Biochemist: The target is a bacterial polymer-forming cytoskeletal protein, or possibly one domain of it: MSDVIVIDGDMTTFKPSFGAATVVVRPGRITASGKARVLGKLACVVGDETSVSVAGCMYSAGPYSIPGTGTLSIASLAANQQAGTCQTGSKKLLLKGGSFTARFTVSVPAMQPPPGPGSPIPDPTPTYSGSGSFVATDATVKAG

The starting binder is an antibody Fv, numbered sequentially along each chain: VH: EVQLQQSGAELVRPGALVKLSCKASGFTFTSSFIHWVKQRPEQGLELIGWIYPKYGYAIYDPKFQDKASITADTSSNTAYLQLSSLTSEDTAVYYCARDEDVYLAYWGQGTTLTVSS VL: DIKMTQSPSSMSASLGESVTITCKASRDIEDLLSWYQQKPWKSPKTLIYYADELADGVPSRFSGSGSGQDYSLTISSLESDDTATYYCLQSEKRLSTFGSGTKLELK

Backbone model:
Amino acid sequence: MSDVIVIDGDMTTFKPSFGAATVVVRPGRITASGKARVLGKLACVVGDETSVSVAGCMYSAGPYSIPGTGTLSIASLAANQQAGTCQTGSKKLLLKGGSFTARFTVSVPAMQPPPGPGSPIPDPTPTYSGSGSFVATDATVKAG
Amino acid sequence: EVQLQQSGAELVRPGALVKLSCKASGFTFTSSFIHWVKQRPEQGLELIGWIYPKYGYAIYDPKFQDKASITADTSSNTAYLQLSSLTSEDTAVYYCARDEDVYLAYWGQGTTLTVSS
Amino acid sequence: DIKMTQSPSSMSASLGESVTITCKASRDIEDLLSWYQQKPWKSPKTLIYYADELADGVPSRFSGSGSGQDYSLTISSLESDDTATYYCLQSEKRLSTFGSGTKLELK
Repeated sequence: MSDVIVIDGDMTTFKPSFGAATVVVRPGRITASGKARVLGKLACVVGDETSVSVAGCMYSAGPYSIPGTGTLSIASLAANQQAGTCQTGSKKLLLKGGSFTARFTVSVPAMQPPPGPGSPIPDPTPTYSGSGSFVATDATVKAG
Repeated sequence: EVQLQQSGAELVRPGALVKLSCKASGFTFTSSFIHWVKQRPEQGLELIGWIYPKYGYAIYDPKFQDKASITADTSSNTAYLQLSSLTSEDTAVYYCARDEDVYLAYWGQGTTLTVSS
Repeated sequence: DIKMTQSPSSMSASLGESVTITCKASRDIEDLLSWYQQKPWKSPKTLIYYADELADGVPSRFSGSGSGQDYSLTISSLESDDTATYYCLQSEKRLSTFGSGTKLELK
């Protein structure tokens, strides 16, 4: 079954739910690492998902209701986001597929407010897992 | 329409205490970070600190830890900057500003404080 | 604490020229840098956020660039209305830090 490939500059979207955390998401953008073209478009390969990084997203999590900030990234691709055969330089082409696993990495912890004149308690969780998807801008390309 | 309306100019004596106000409208005050910024005559901008009004949680630049107290009244959507033990070094324009995400999108008109004997 | 080194401290330029103002952070701030314009006796106005995104209502002759520790504001086709002091601000840490400012005057 062929699927749309991801090309240089394609956007990613992220679901705001990251387990116990809720993130104010922004779209990401993927950058192709190589020079390979498919139907004149600069194609992304497996590994290029590491170029997706969206810093400065606000979040809160459970009792940590004073917002913190962190960075959205792609943690792992789904199998249907990777072409079944090598297409360029022994690397698999990156496919739109379904949903990838996202990671939210805490930069400034959200804070639990104290019940009185104490210090607030920082969120000790360093990362949260979530999901997202690619938004392909050119649906003309197949991989198989 | 987002607005931050600051209190009028103040002329005070050294050693006194002053409380400046910043009344917000057009946004959800309780869940916004309200910043206070100092600008001495012919000088640059300095962050004093900020408050998250819903919980009264305030953070200060260490320079201002013993000088400034930032509070908020959520029933009147007003943030306050209190400055104590005033000296000539406190003569400045003081701005309040609201962040949007991680930048200061909206600014009050500023309040001029003059500390003079 | 993140130190912001802004340069130049002042500059003069002619109408229609391009100028570039720089800010260097003491560590990687991951594009969490904004630029502000302040005219005499006025509050600061946001020009650029996330290093290169133009704020609403700001003319496209203003542009931001940079990454990591090194950032720039470029003003092309200078107009008389651009006479102002410009500040950068880092927002990577909970306490933001302003640059020292750049005063721009037209000849």

Where do they meet?

Structural biologist: On a largely nonpolar patch of strands and loops. Heavy Phe33, Tyr52, Tyr55 and Tyr57 gather around the target's Ile66 and Pro67, reaching out to Met58, Ser65, Met111, Pro113 and Pro120. Heavy Val102 and light Leu32 cover target Gly56, while light Tyr50 meets target Arg26. All structures and outcomes here are model predictions, untested by experiment.

Biochemist: What does light R94K do?

Structural biologist: The predicted effect is positive, and this becomes the best design so far. In CDR-L3, arginine lies against target Val108 and hydrogen-bonds to the Pro109 backbone. Lysine keeps the charge and the Val108 contact but loses that bond, so the contacts don't explain the gain.

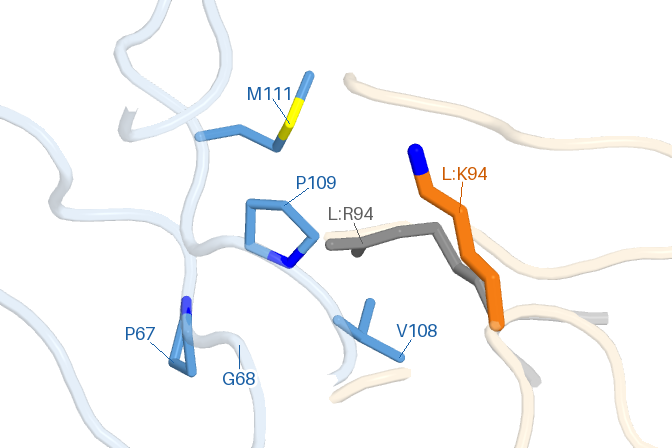
Light R94K near target Val108 and Pro109, with the old side chain gray, the new one orange and target residues blue. The close-ups each come from a single predicted structure, whose polar contacts are dashed; the text goes by what most predictions agree on, which may be fewer bonds.

Biochemist: And heavy Y57W?

Structural biologist: That mutant is predicted to bind worse. The CDR-H2 tyrosine rests against target Ile66, Met111 and Pro120. With tryptophan, the antibody docks differently and the ring meets Val24, Met58, Tyr59, Ser60 and Pro67. Perhaps it is too bulky for the original spot.

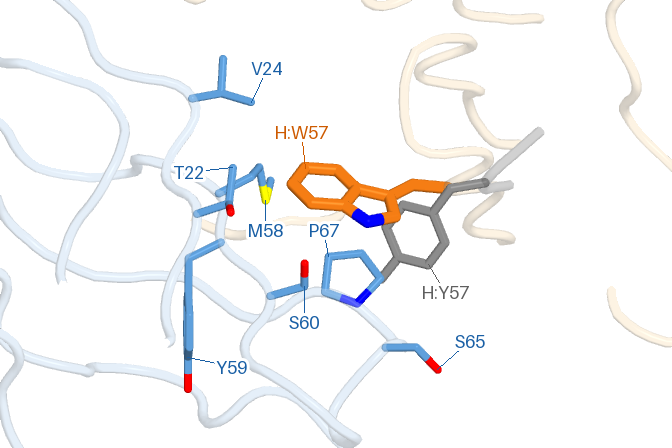
Heavy Y57W near target Val24, Met58, Tyr59, Ser60 and Pro67, with the old binder laid onto the new pose.

Biochemist: What about heavy D101L, in CDR-H3?

Structural biologist: It is a better predicted binder, and is carried forward with light Lys94. Aspartate only grazes target Val24 and Met58. Leucine settles against Val24 and heavy Val102 gains Met58, though light Tyr50 loses its hydrogen bond to Arg26. Removing a charge beside nonpolar residues may be what helps.

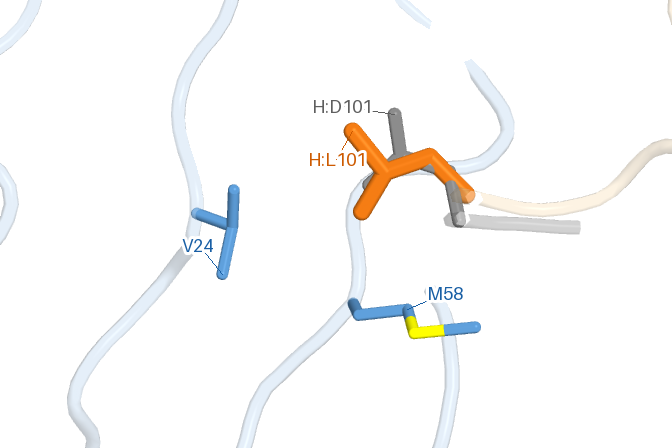
Heavy D101L beside target Val24 and Met58.

Biochemist: How does heavy Y52F fare?

Structural biologist: It is predicted to be harmless but no help, so tyrosine stays. Either ring sits against target Ile66 and Pro67, suggesting that this CDR-H2 hydroxyl contributes little.

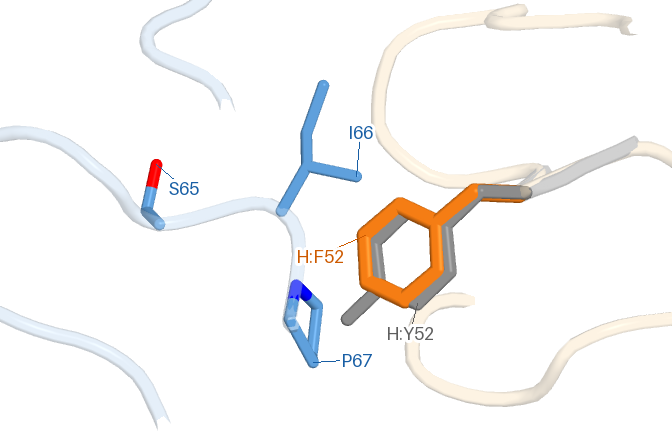
Heavy Y52F with target Ser65, Ile66 and Pro67.

Biochemist: What happens with heavy F33I/light Y50W?

Structural biologist: The predicted effect is strongly negative. Phenylalanine in CDR-H1 spans target Met58 and Pro67, whereas isoleucine makes no lasting contact. Light Trp50 still lies against Arg26. Heavy Val102 loses Met58, and light Glu30 gains a hydrogen bond to Thr71. The missing phenylalanine ring is a suspect, but the two mutations aren't separated here.

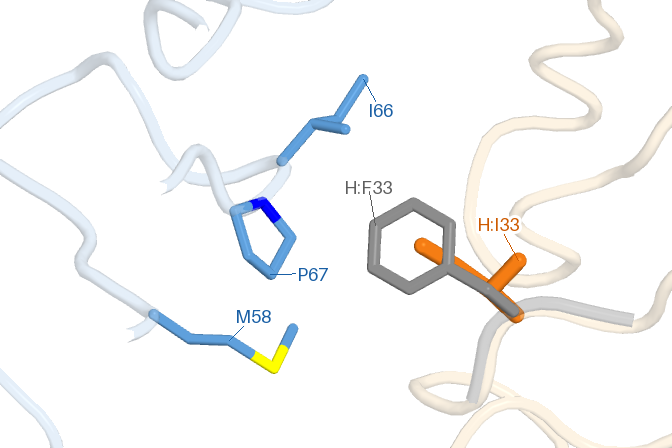
Heavy F33I with target Met58, Ile66 and Pro67.

Biochemist: And light Y50I?

Structural biologist: It is predicted to bind much worse. The CDR-L2 tyrosine lies against target Arg26, while isoleucine only brushes Arg26 and Ala55. Heavy Val102 also loses Met58, and light Glu30 its contact with Ala55. An aromatic face can stack with arginine's flat, charged end, which isoleucine probably cannot imitate.

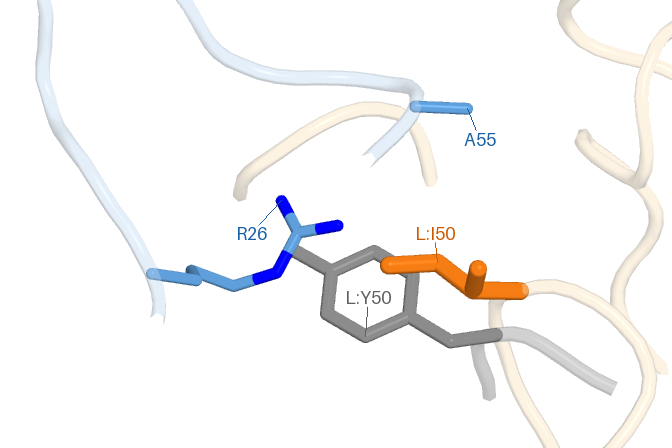
Light Y50I beside target Arg26 and Ala55.

Biochemist: What comes of heavy F33V/Y55K?

Structural biologist: A far poorer predicted binder, which cannot be placed reliably on the target. It gives up the ring on Met58 and Pro67, along with a tyrosine that hydrogen-bonds to Ser65 and covers Ile66 and Pro113. Either loss could be responsible.

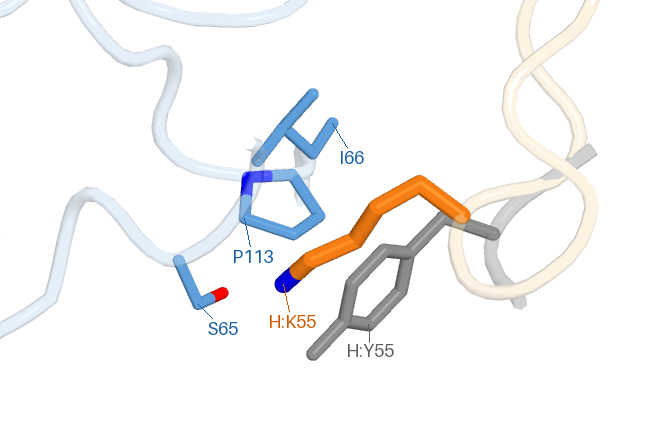
Heavy Y55K near target Ser65, Ile66 and Pro113, with the mutant laid onto the earlier design's pose.

Biochemist: How about heavy Y57S/light E92Q?

Structural biologist: That pair is predicted to be harmful. Serine only skims the target's Ile66 and nearby prolines, and tyrosine's Met111 contact is gone. Light residue 92 stays marginal, near Val108. Among other shifts, heavy Ile59 reaches Pro120, but heavy Phe33 and Val102 both lose Met58. Serine is plausibly too small, though neither mutation is isolated.

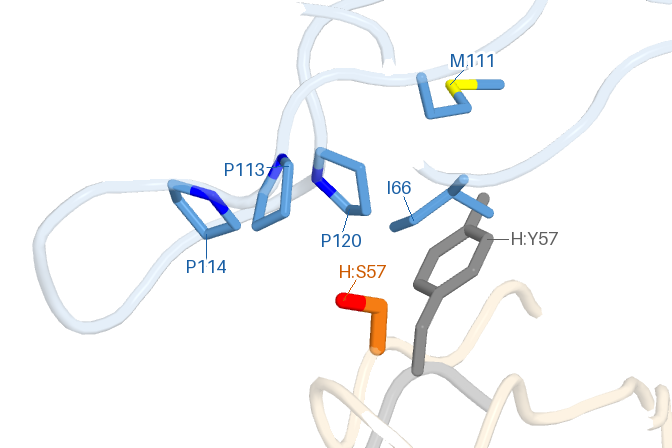
Heavy Y57S with target Ile66, Met111, Pro113, Pro114 and Pro120.

Biochemist: What does heavy F33L do?

Structural biologist: This mutant is predicted to bind far worse. Leucine holds neither target Met58 nor Pro67, and heavy Val102 loses Met58 too. A new hydrogen bond from light Glu30 to Thr71 doesn't compensate. Being hydrophobic seems insufficient here, and the ring's reach and flat shape probably matter.

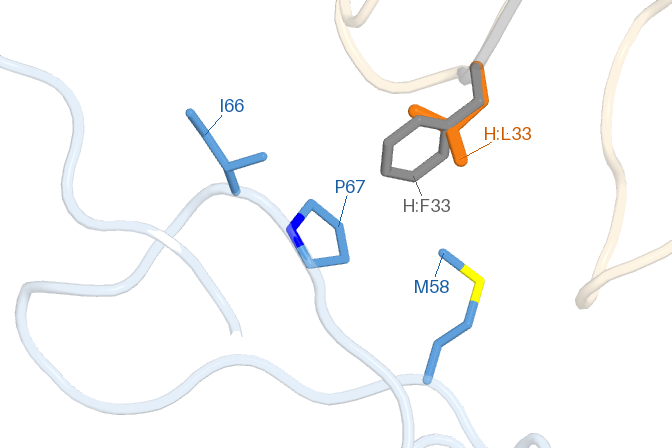
Heavy F33L with target Met58, Ile66 and Pro67.

Biochemist: And heavy Y52I/Y55I?

Structural biologist: The predicted effect is negative. The tyrosines together cover the target's Ser65, Ile66, Pro67 and Pro113. Without them the antibody shifts, putting heavy Ile52 on Val24 and Ile55 on Ser60. The rings may help fix its orientation, but their shares can't be separated.

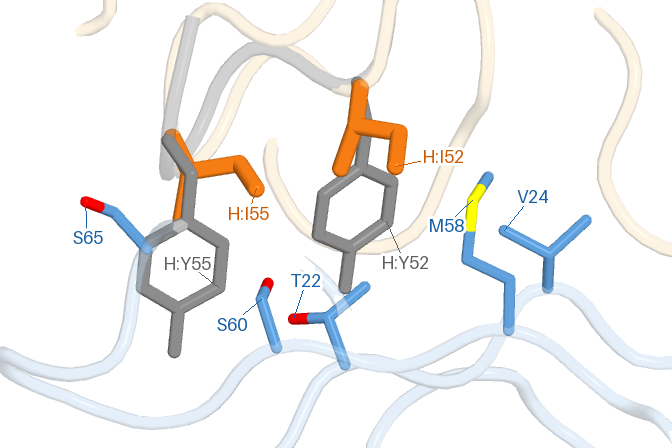
Heavy Y52I/Y55I near target Val24, Met58, Ser60 and Ser65, with the old binder laid onto the new pose.

Biochemist: What about light E92W?

Structural biologist: Predicted binding is essentially unchanged, so glutamate stays. Glutamate grazes target Val108, and even tryptophan only grazes Ser107 and Val108, while light Glu30 gains the Thr71 hydrogen bond. Position 92 seems too peripheral for bulk to pay.

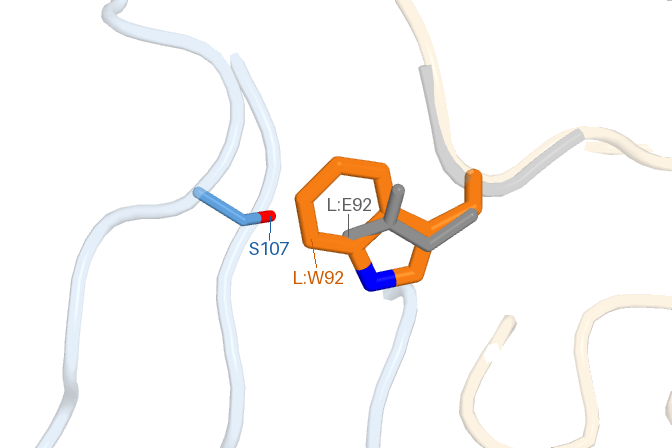
Light E92W beside target Ser107.

Biochemist: How does heavy F33I/light L32N come out?

Structural biologist: It is predicted to be very harmful, and no reliable docking emerges. Besides removing the ring from target Met58 and Pro67, it puts a polar amide where CDR-L1 leucine covers Ala55 and Gly56. Since the heavy-chain mutation could account for this, it says little about light Leu32.

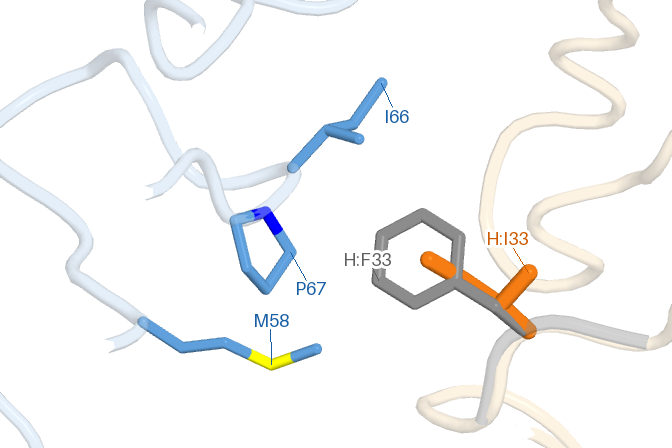
Heavy F33I near target Met58, Ile66 and Pro67, with the mutant laid onto the earlier design's pose.

Biochemist: And heavy L101T?

Structural biologist: It is predicted to bind about as well, and leucine is kept. Threonine touches target Met58 instead of Val24, while heavy Val102 loses Met58. A smaller, polar residue will do, which fits the idea that aspartate's charge is the drawback here.

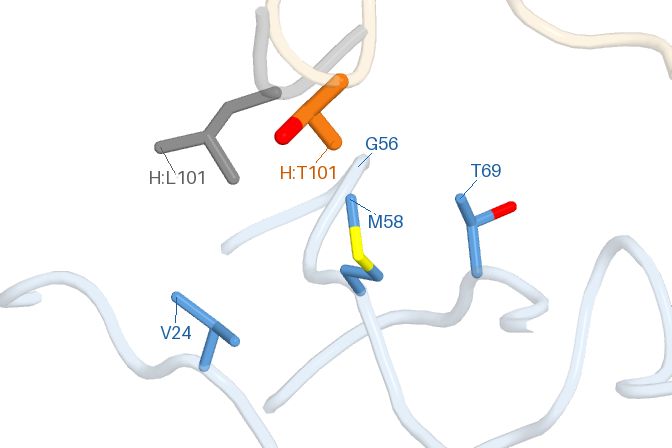
Heavy L101T with target Val24, Gly56, Met58 and Thr69.

Biochemist: What is the effect of heavy Y57D?

Structural biologist: The mutant is a much poorer predicted binder, with no dependable placement on the target. Tyrosine's neighbors, target Ile66, Met111 and Pro120, are all nonpolar. A short carboxylate would probably cover little of them and be costly to pull out of water.

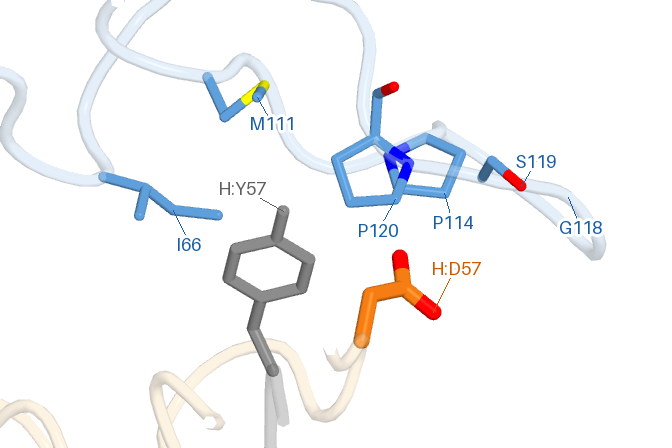
Heavy Y57D with target Ile66, Met111, Pro114 and Pro120.

Biochemist: How about heavy V102H?

Structural biologist: That is predicted to bind worse. Valine fits against target Gly56 and Met58. Histidine keeps Gly56, hydrogen-bonds to its backbone and reaches Thr69, but gives up Met58. The new bond apparently doesn't make up for a compact nonpolar fit.

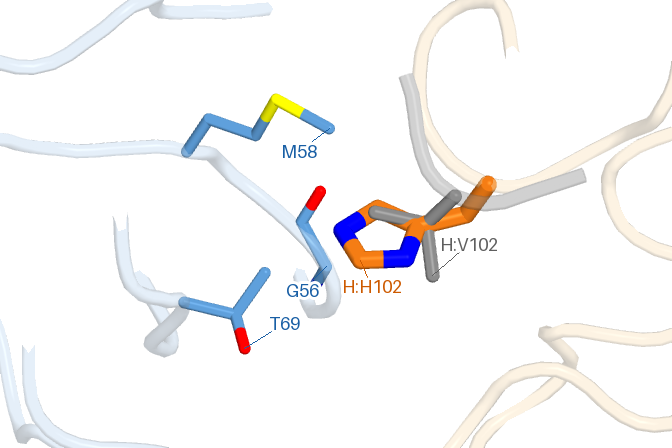
Heavy V102H with target Gly56, Met58 and Thr69.

Biochemist: What happens with heavy L101N/light E30K?

Structural biologist: The pair is predicted to be helpful, and becomes the best design so far. Asparagine only brushes target Val24, Gly56 and Met58, where leucine rests on Val24. Light Lys30 touches Ala55, just as glutamate does. The contacts don't explain the gain. Reversing the charge might contribute, but neither mutation can be credited alone.

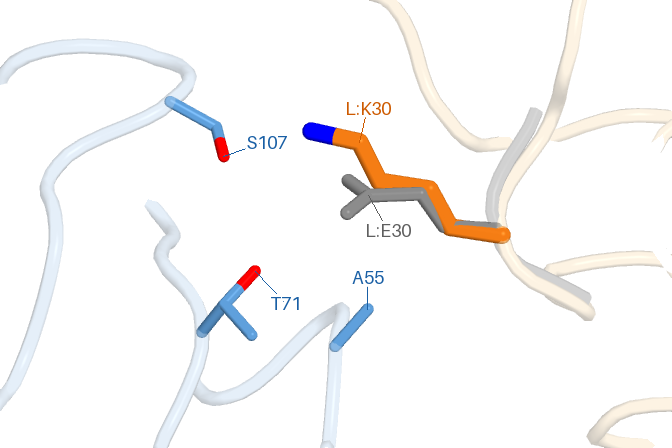
Light E30K with target Ala55, Thr71 and Ser107.

Biochemist: And heavy F33Y?

Structural biologist: Its predicted effect is strongly negative. Tyrosine keeps target Met58 and trades packing against Pro67 for a hydrogen bond to that residue's backbone. Meanwhile heavy Tyr57 loses Met111, and heavy Val102 loses Gly56 and Met58. Making room for the hydroxyl seems to unseat other parts of the interface.

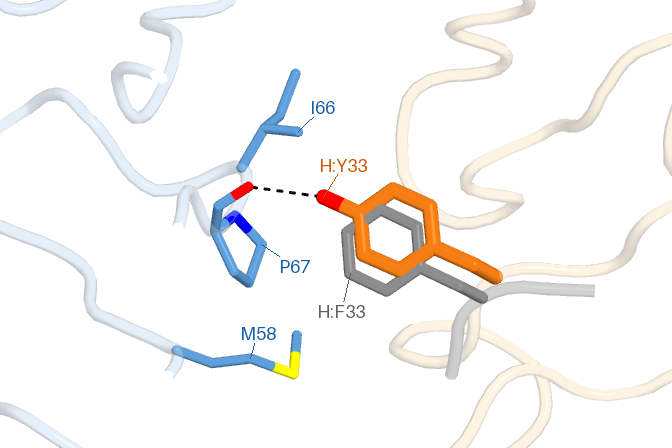
Heavy F33Y with target Met58, Ile66 and Pro67.

Biochemist: Which design is best overall?

Structural biologist: The one carrying heavy D101N and light E30K/R94K. It is predicted to bind far better than the start, with a confidently modelled interface: VH: EVQLQQSGAELVRPGALVKLSCKASGFTFTSSFIHWVKQRPEQGLELIGWIYPKYGYAIYDPKFQDKASITADTSSNTAYLQLSSLTSEDTAVYYCARDENVYLAYWGQGTTLTVSS VL: DIKMTQSPSSMSASLGESVTITCKASRDIKDLLSWYQQKPWKSPKTLIYYADELADGVPSRFSGSGSGQDYSLTISSLESDDTATYYCLQSEKKLSTFGSGTKLELK

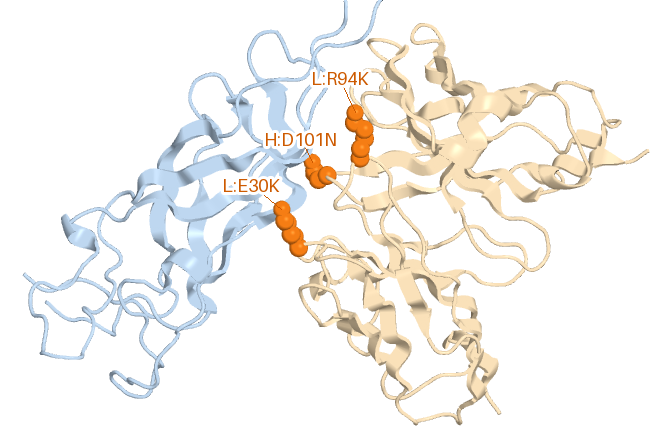
The final complex, with the target pale blue, the binder pale orange and side chains that differ from the start as orange spheres.

Biochemist: So what does this target want from a binder?

Structural biologist: The predictions favor aromatic rings of the right size on its nonpolar patch. Heavy 33 needs phenylalanine across target Met58 and Pro67, since every mutant replacing it fares far worse. Heavy 57 suits tyrosine against Ile66, Met111 and Pro120, and heavy 52 accepts tyrosine or phenylalanine. Light 50 favors tyrosine against Arg26, and heavy 102 a compact valine on Gly56 and Met58. Heavy Tyr55 and light Leu32 look worth keeping, though neither is changed alone.

The predicted gains come around that core: an uncharged residue at heavy 101, lysine at light 94 and possibly lysine at light 30. Avoid swapping the key rings for aliphatic side chains, putting tryptophan or aspartate at heavy 57, or trading nonpolar packing for a new hydrogen bond.